# Antibody variants against a ketosteroid isomerase-like protein

The target was a ketosteroid isomerase-like protein from Bacteroidota.

Target sequence: MSNREILEKANEAFSRGDYEGFLTYCTEDTKWTYVGDRILDGKDKVREYLANAYDESTFQINRYVESGDDLVAIGSIQLKDDRGKIVNYAFCDVWKFRDGKMAELNAFVIKN

Starting antibody Fv, numbered sequentially along each chain: VH: EVQLVQSGAEVKKPGESLKISCKGSGYDFSSSRAGWVRQMPGKGLEWMGDINLKFSIPYYSEKFKVQVTISADKSISTAYLQWSSLKASDTAMYYCARTRGSDSLYLAYWGQGTLVTVSS VL: DIVMTQTPLSLSVTPGQPASISCRSSQSLSSILHPNGLHWYLQKPGQSPQLLIYEVSNRAEGVPDRFSGSGSGTDFTLKISRVEAEDVGVYYCMQTLEFPRTFGQGTKVEIK

Predicted complex (target, then binder):
């Protein structure tokens, strides 16, 4: 399986609320850095974050850039506030894979 | 009008089981989170846990994780809080509260509360 | 767990005078993906809590404009520009940055 296919399968698990399924695609020491925000060090922190995350239906990946063990997913997140107003974010997620698993994330998320 | 209607007050003895309910109406809660908040007599609010109705996955405060079970029946827009064995220290008011949907995390709607009294 | 600390715990106010309630978190509530995870609730005597301010500064539907919220990072403030008799009750802040959600201890507001 390509690194893109792995990420897509992980996101499918996430979309149905299967966070343990998502985590099977992560290394045990997976480390997620939301640049300028916070670091999630290890599966336990990632699990908590996923449980607090937005519904999968609120984000779209528009394109990928792959090179070796790196996979970049670029897309957008649209969320409605309690008055129905759309709030837009752009994201650039830089994944590093190790042994076919997601080992590191460096996420760049910008409110539009 | 949006309503969260909780089941009625309960008087129980230690060791008994109990399941209380919270039914939402007047709004589509299918993607909301349903939370439970305890208020002990004369005390503040404590978040016990919640459940995402879309996925039926509960999350608990560590303090309550082994004390209670949170569940839901999405088909009737109802969330539940359940004890297998009540203790006198469970005497409190229990509020249910819900988010508007999957894109909000604050507790927008609140039930009337269910008073649970546990005494020998 | 994120500890939310409110000051003062009790406030006695002459009608028509301003009131200010502080809420401090044990860690920053700044987040790119879950911004403004600080909310305020009012519990009037004998009633359920009700949403007052969401996401730091947004008034809930039906909340008078004499209520305002502000803050960032670890320090947040609820202000009442002119306290009225109907504002009596206990005010709570709550964070939603992460699980578990946590409330402040409450601030009791009374009319003097």
């Amino acid at each position: 399986m390509s690194n893109r296919e792995i990420l897509e399968k992980a996101n499918e698990a996430f979309s149905r609320g299967d966070y343990e399924g998502f985590l099977t695609y992560c290394t045990e020491d997976t480390k997620w850095t939301y640049v300028g925000d916070r670091i999630l060090d290890g599966k336990d922190k990632v699990r908590e974050y996923l449980a607090n995350a937005y519904d999968e239906s609120t984000f779209q990946i528009n394109r990928y850039v792959e090179s070796g063990d790196d996979l970049v997913a670029i897309g957008s997140i649209q969320l409605k506030d309690d008055r129905g107003k759309i709030v837009n974010y752009a994201f650039c997620d830089v994944w590093k894979f190790r042994d076919g698993k997601m080992a590191e994330l460096n996420a760049f998320v910008i409110k539009n | 009008e949006v309503q969260l209607v909780q089941s009625g007050a309960e008087v129980k003895k230690p060791g008994e089981s109990l399941k209380i309910s919270c039914k939402g109406s007047g709004y589509d809660f299918s993607s909301s989170r349903a939370g439970w908040v305890r208020q002990m007599p004369g005390k503040g609010l404590e978040w016990m846990g919640d459940i995402n109705l879309k996925f039926s996955i509960p999350y608990y405060s560590e303090k309550f994780k082994v004390q209670v079970t949170i569940s839901a029946d999405k088909s009737i827009s109802t969330a539940y809080l359940q004890w297998s064995s009540l203790k006198a220290s469970d005497t409190a008011m229990y509020y249910c509260a819900r988010t508007r949907g999957s894109d909000s995390l604050y507790l927008a709607y609140w039930g009337q509360g269910t008073l649970v009294t546990v005494s020998s | 767990d994120i500890v939310m600390t409110q000051t003062p715990l009790s406030l006695s106010v002459t009608p028509g005078q301003p009131a200010s309630i502080s809420c401090r978190s044990s860690q920053s509530l700044s987040s790119i993906l879950h911004p403004n995870g600080l909310h305020w609730y009012l519990q009037k005597p004998g009633q359920s809590p009700q949403l007052l301010i969401y996401e730091v500064s947004n008034r809930a539907e039906g909340v008078p404009d004499r209520f305002s919220g502000s803050g960032s990072g670890t320090d947040f403030t609820l202000k009442i520009s002119r306290v009225e008799a109907e504002d009596v009750g206990v005010y709570y802040c709550m964070q939603t940055l992460e699980f578990p959600r946590t409330f402040g201890q409450g601030t009791k507001v009374e009319i003097k």

All structures and outcomes here were computed predictions, and none was confirmed by experiment.

## 1. Light positions 30 and 96

One would expect light S to T at position 30, together with light T to I at position 96, to leave binding about as tight as at the start. Position 30, in CDR-L1, only grazed target D37 with either side chain. In CDR-L3, light I96 lost the backbone hydrogen bond that T96 had made to target N52, while light L33 gained contact with target Y89. These changes may have offset each other, and the starting design remained the running best.

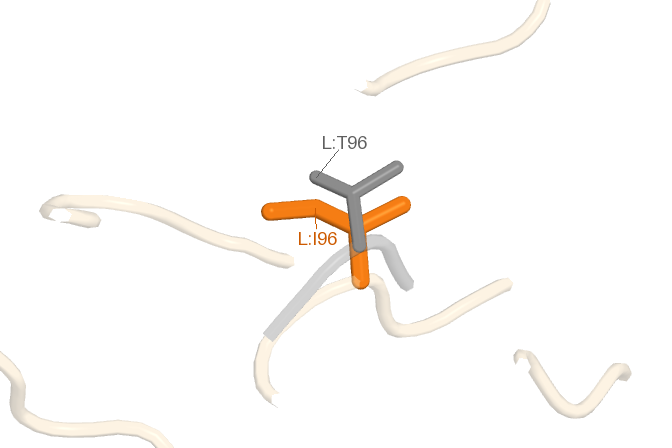
Light T to I at position 96, with the old side chain gray and the new one orange; target residues, blue in other close-ups, were too distant to be drawn. Only one of the repeated predictions is pictured each time, with dashes for its possible hydrogen bonds; some don't hold up in repeat predictions, and the text doesn't count them.

## 2. Light position 32

The binder was changed by light I to T at position 32, and the predicted result was impaired binding. In CDR-L1, I32 had rested against target strand residues D37 and V109, with a backbone hydrogen bond to D37. The variant could not be placed reliably on the target, but the smaller, more polar threonine probably packed less well.

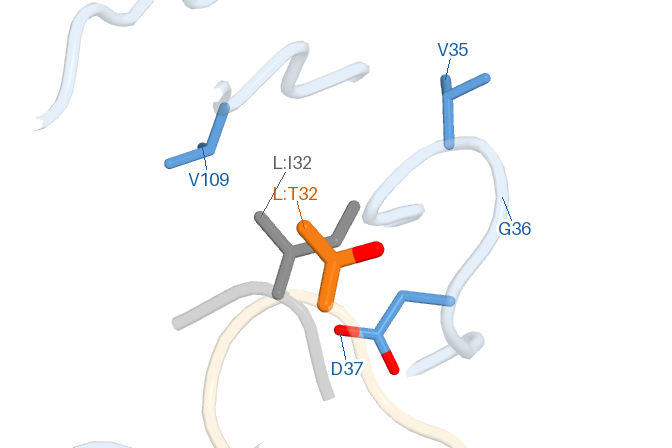
Light I to T at position 32, with target V35, G36, D37 and V109.

## 3. Light position 33

Following light L to V at position 33, the binder was predicted to bind more weakly. Light L33 had lain against target Y49 and made a backbone hydrogen bond to target Y54. No dependable pose emerged for the variant. Valine is shorter and branches nearer the backbone, so it may have lacked the reach needed here.

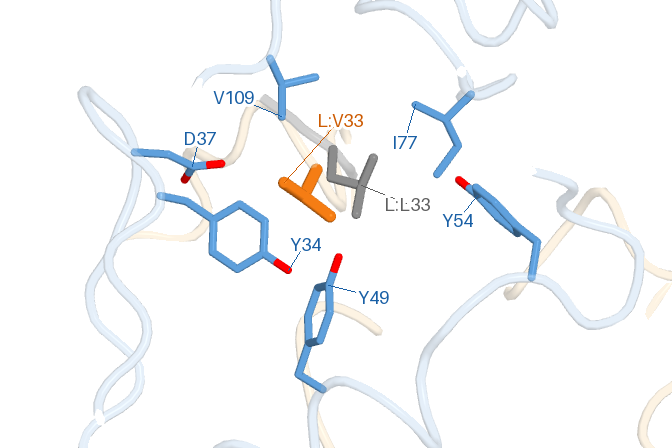
Light L to V at position 33, with target residues including Y49, Y54 and V109.

## 4. Heavy position 106 and light position 101

A variant with heavy Y to T at position 106 and light R to K at position 101 was expected to bind far more weakly than the running best. Heavy Y106, in CDR-H3, had leaned on target D82, and light R101, in CDR-L3, had hydrogen-bonded to target N52. The new contacts were uncertain. Loss of the aromatic ring, of arginine's hydrogen-bonding geometry, or of both could have been responsible.

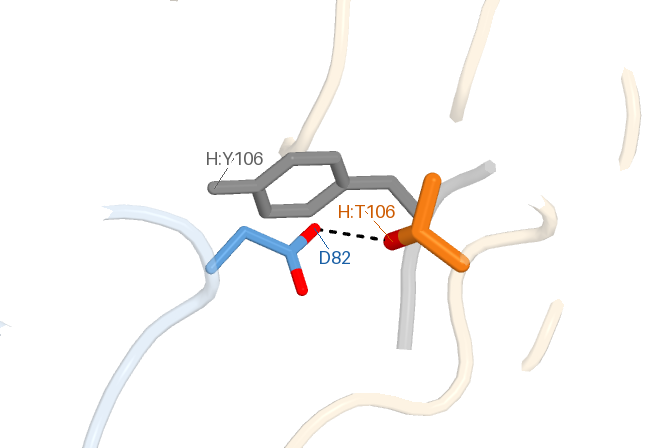
Heavy Y to T at position 106, with target D82.

## 5. Light position 99

The mutation was light F to L at position 99, and the computed effect was enhanced binding. In CDR-L3, F99 had sat against target helix residues A51 and N52. Leucine kept those contacts and added packing and a backbone hydrogen bond with target E48, while light E98 gained a salt bridge to target K45. The smaller hydrophobic side chain may have let the loop settle against the helix. This variant became the running best.

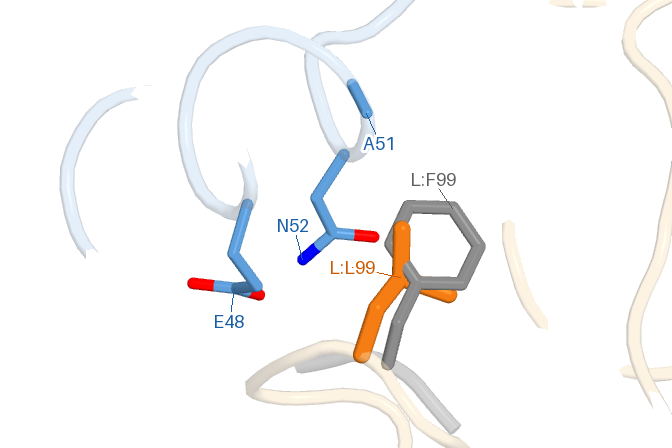
Light F to L at position 99, with target E48, A51 and N52.

## 6. Heavy position 33

After heavy R to L at position 33, modelled binding was weaker. In CDR-H1, R33 had hydrogen-bonded to the backbone of target A51, which a leucine side chain cannot do; leucine met target Y54 instead. Heavy Y59 also lost its packing against target E48, and light L99 its hydrogen bond to that residue. New contacts from heavy D103, heavy L105 and light H34 apparently did not compensate.

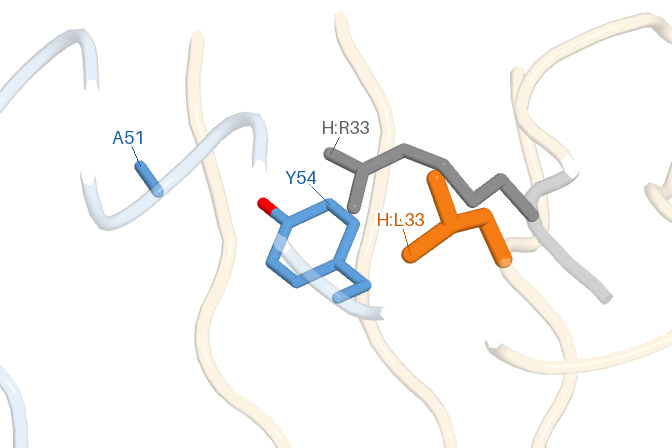
Heavy R to L at position 33, with target A51 and Y54.

## 7. Light position 99

One would expect light L to G at position 99 to weaken binding relative to the running best. Where leucine had covered target E48, A51 and N52, glycine only brushed E48, and light L97 lost its backbone hydrogen bond to target N52. Removing the side chain probably left the loop poorly supported, despite gains elsewhere such as a salt bridge between heavy K54 and target E56.

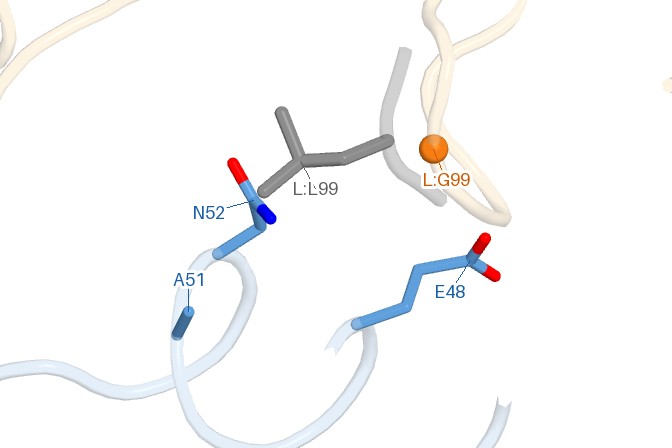
Light L to G at position 99, with target E48, A51 and N52.

## 8. Light position 98

The binder received light E to H at position 98, which impaired predicted binding. In CDR-L3, E98 had formed salt bridges with target R38 and K45, though it lay near the like charge of target E48. Histidine made only marginal contacts, and light H34, L97 and L99 also lost interactions. The salt bridges seemed to be worth more than relief from the repulsion.

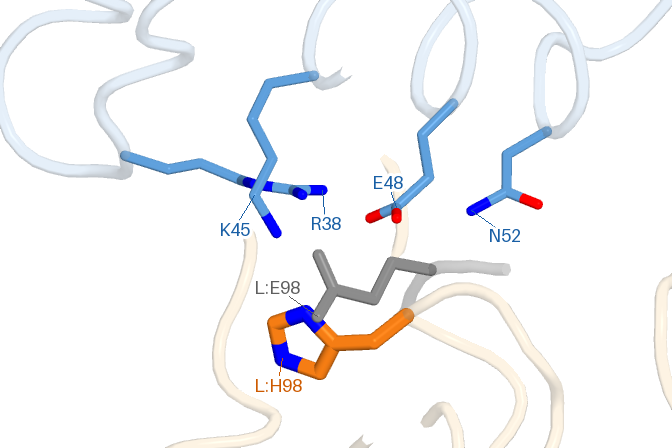
Light E to H at position 98, with target R38, K45, E48 and N52.

## 9. Light position 31

Following light S to K at position 31, the binder was predicted to bind far more weakly. In CDR-L1, S31 had hydrogen-bonded to target D37, and the variant had no trustworthy pose. Lysine complements aspartate in charge, but its long side chain may not have fitted where serine sat.

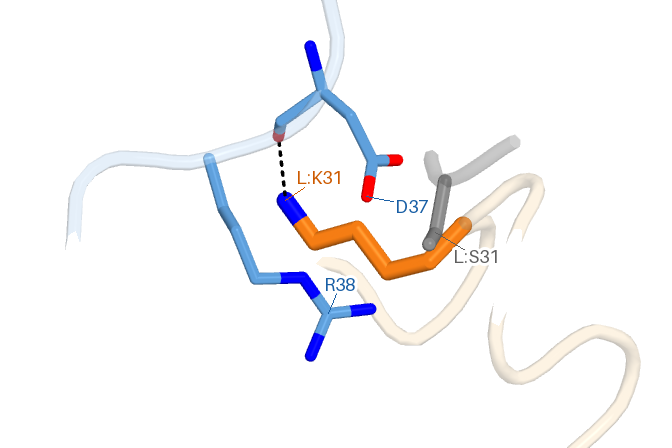
Light S to K at position 31, with target D37 and R38.

## 10. Light position 99

The variant with light L to N at position 99 was expected to bind much more weakly than the running best. Leucine had packed along target E48, A51 and N52, whereas the contacts of asparagine could not be established. The two are similar in size, which suggested that this position needed nonpolar character as well as suitable bulk.

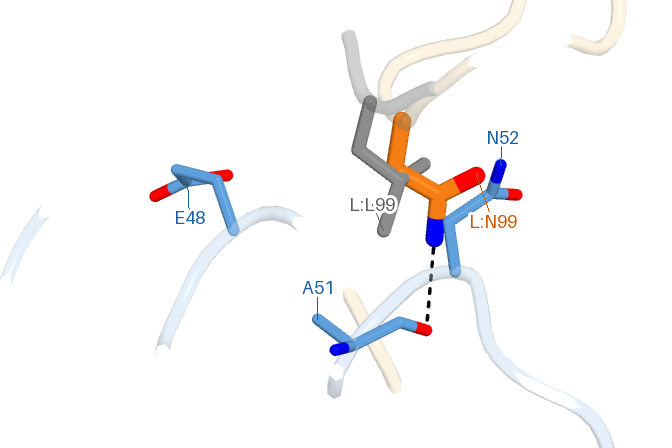
Light L to N at position 99, with target E48, A51 and N52.

## 11. Heavy position 31 and light position 101

The binder was changed by heavy S to M at position 31 and light R to G at position 101, and a large predicted impairment followed. Heavy S31, in CDR-H1, had only skimmed target D55 and E56, while light R101 had hydrogen-bonded to target N52. The variant's placement was uncertain. Both this variant and variant 4 removed light R101, which made that loss a plausible cause, although neither isolated it.

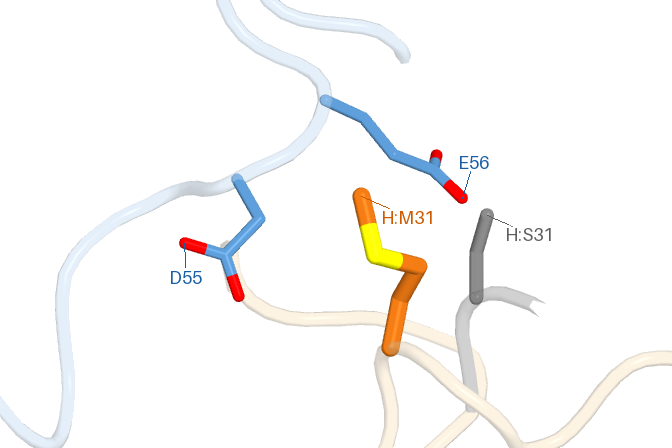
Heavy S to M at position 31, with target D55 and E56.

## 12. Heavy positions 58 and 107

Following heavy P to A at position 58 and heavy L to F at position 107, computed binding was stronger. Neither position, in CDR-H2 and CDR-H3 respectively, touched the target consistently before or after, so direct contacts did not explain the result.

Elsewhere, heavy D103 gained packing against target E56 and a backbone hydrogen bond to target K80. Light L33 gained a backbone hydrogen bond to target D37, while light L99 lost its bond to target E48. The loops may have adjusted, but neither mutation could be credited alone. Both were carried forward in the running best.

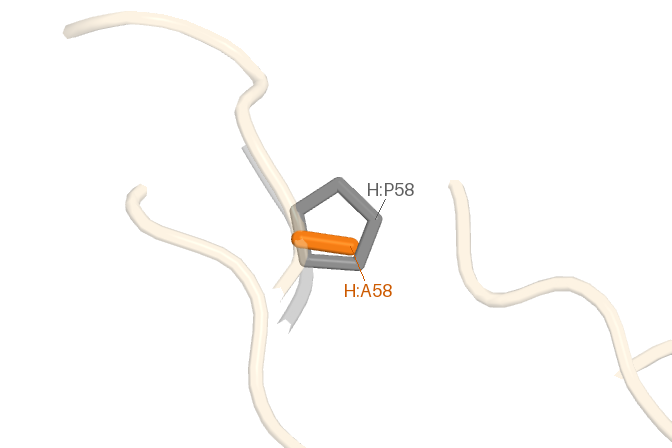
Heavy P to A at position 58, with no target residue near enough to be drawn.

## 13. Light position 36

One would expect light N to H at position 36 to give weaker binding than the running best. In CDR-L1, N36 had touched target loop residue D82 and hydrogen-bonded to its backbone. Histidine kept the contact but lost the bond, perhaps because its ring could not match the amide's geometry. Amid some gains elsewhere, backbone hydrogen bonds from light L33 to target D37 and from light L97 to target R38 also disappeared.

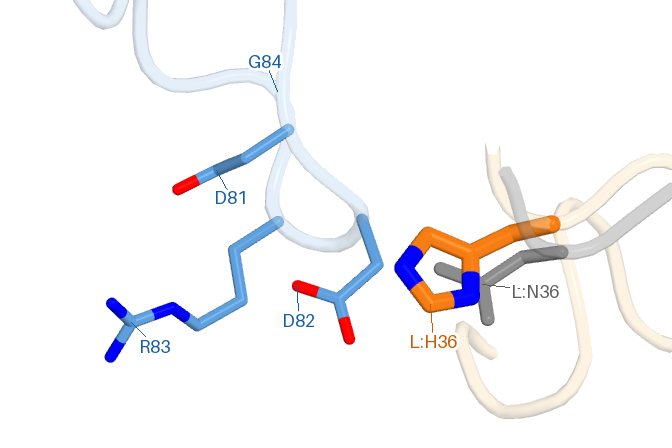
Light N to H at position 36, with target D81, D82, R83 and G84.

## 14. Heavy position 103 and light position 32

The mutations were heavy D to E at position 103 and light I to L at position 32, and the modelled effect was severely impaired binding. In CDR-H3, D103 had nestled against target E56 and K80, with a backbone hydrogen bond to K80, whereas the longer glutamate scarcely engaged them. Light L32 kept the backbone hydrogen bond to target D37 and the contact with target Y89, and added target V109. Heavy I57, heavy S102 and light L33 lost interactions. The contacts pointed more toward heavy position 103, though the effects were not separated.

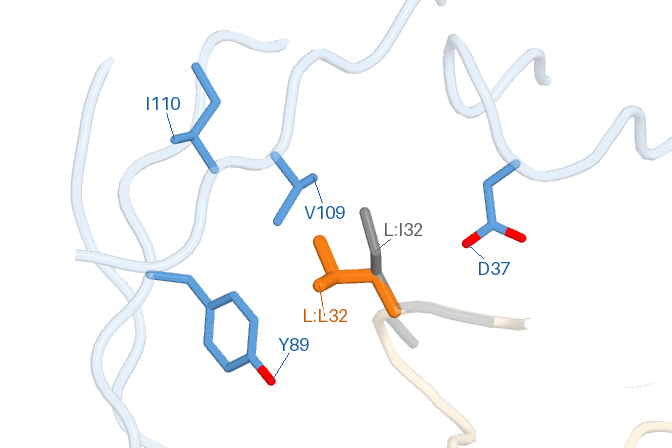
Light I to L at position 32, with target D37, Y89, V109 and I110.

## 15. Heavy position 59

After heavy Y to K at position 59, the binder was predicted to bind far more weakly. In CDR-H2, Y59 had lain against target helix residues E48 and A51. The variant yielded no reliable pose, but the result suggested that a broad ring served this surface better than a flexible positive side chain, even beside a glutamate.

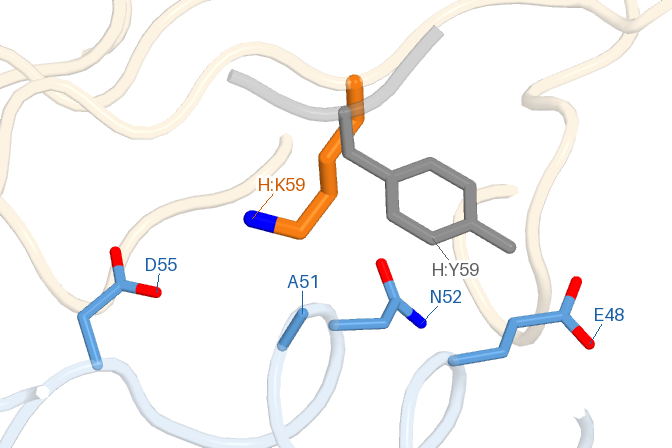
Heavy Y to K at position 59, with target E48, A51, N52 and D55.

## 16. Heavy position 52

The variant with heavy N to K at position 52 was expected to bind far more tightly than the running best. In CDR-H2, the asparagine had hydrogen-bonded to target D55. Lysine packed against D55 and formed a salt bridge with it, while hydrogen-bonding to target Y19 and the backbone of target A53. Its reach and positive charge appeared to suit this acidic loop.

The pose also shifted. Heavy K54 gained a salt bridge to target E56, heavy D103 met target Y54, and heavy S102 changed how it hydrogen-bonded to target D55. Heavy R33 lost a hydrogen bond to target A53, and heavy I57 lost contact with target G17. This variant became the running best.

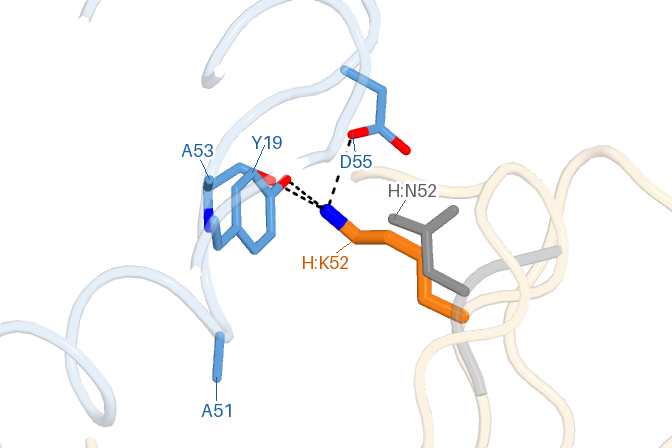
Heavy N to K at position 52, with target Y19, A51, A53 and D55.

## 17. Heavy position 106

The binder was changed by heavy Y to L at position 106, and predicted binding fell sharply. Tyrosine had both packed against target D82 and hydrogen-bonded to it, while leucine kept only the packing. Heavy K54 and S102 also lost interactions with target D55, although heavy R33 and K52 gained hydrogen bonds to the target backbone. Tyrosine's hydroxyl, held at the end of a rigid ring, probably mattered, a reading that also fitted the shorter threonine in variant 4.

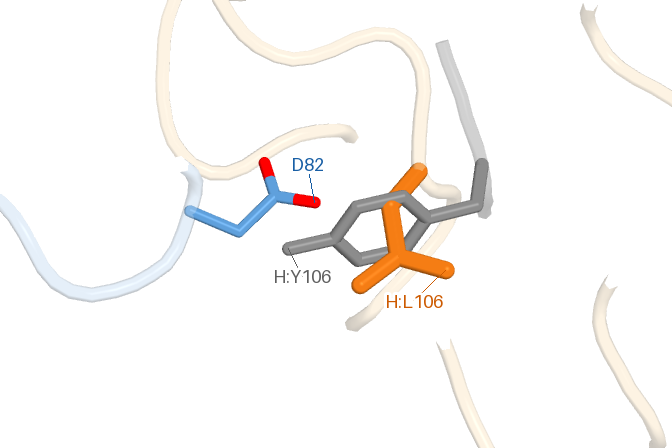
Heavy Y to L at position 106, with target D82.

## Overall best design

Variant 16 was the overall best, with far stronger predicted binding than the start. It carried light F to L at position 99, heavy P to A at position 58, heavy L to F at position 107 and heavy N to K at position 52.

Final sequence: VH: EVQLVQSGAEVKKPGESLKISCKGSGYDFSSSRAGWVRQMPGKGLEWMGDIKLKFSIAYYSEKFKVQVTISADKSISTAYLQWSSLKASDTAMYYCARTRGSDSLYFAYWGQGTLVTVSS VL: DIVMTQTPLSLSVTPGQPASISCRSSQSLSSILHPNGLHWYLQKPGQSPQLLIYEVSNRAEGVPDRFSGSGSGTDFTLKISRVEAEDVGVYYCMQTLELPRTFGQGTKVEIK

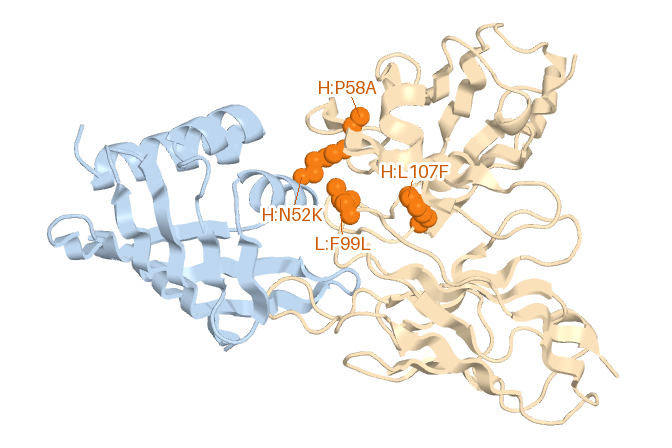
The whole final complex, with the target pale blue, the binder pale orange and the side chains that differ from the start as orange spheres.

## What the predictions favored

Around the target's acidic loop residues, the predictions favored long side chains able to donate hydrogen bonds: heavy K52 at target D55, heavy K54 at target E56 and heavy Y106 at target D82. Heavy A58 and F107 were favored as a pair, apparently through an indirect effect.

Along target helix residues E48 to N52, they favored packing from an aromatic residue at heavy 59 and a medium-sized hydrophobic one at light 99, where leucine outranked phenylalanine, glycine and asparagine. Arginines at heavy 33 and light 101 supplied hydrogen bonds, though the latter was changed only in paired mutations. An acidic residue at light 98 suited target R38 and K45.

In CDR-L1, they favored a small polar residue at light 31, the hydrophobic light I32 and L33 against target Y89 and V109, and asparagine over histidine at light 36.

The changes to avoid were trimming those aliphatic side chains, replacing hydrogen-bond donors with leucine, and adding lysine merely because an acidic target residue lay nearby. Lysine improved predicted binding at heavy 52, where it reached polar partners, but greatly weakened it at light 31 and heavy 59.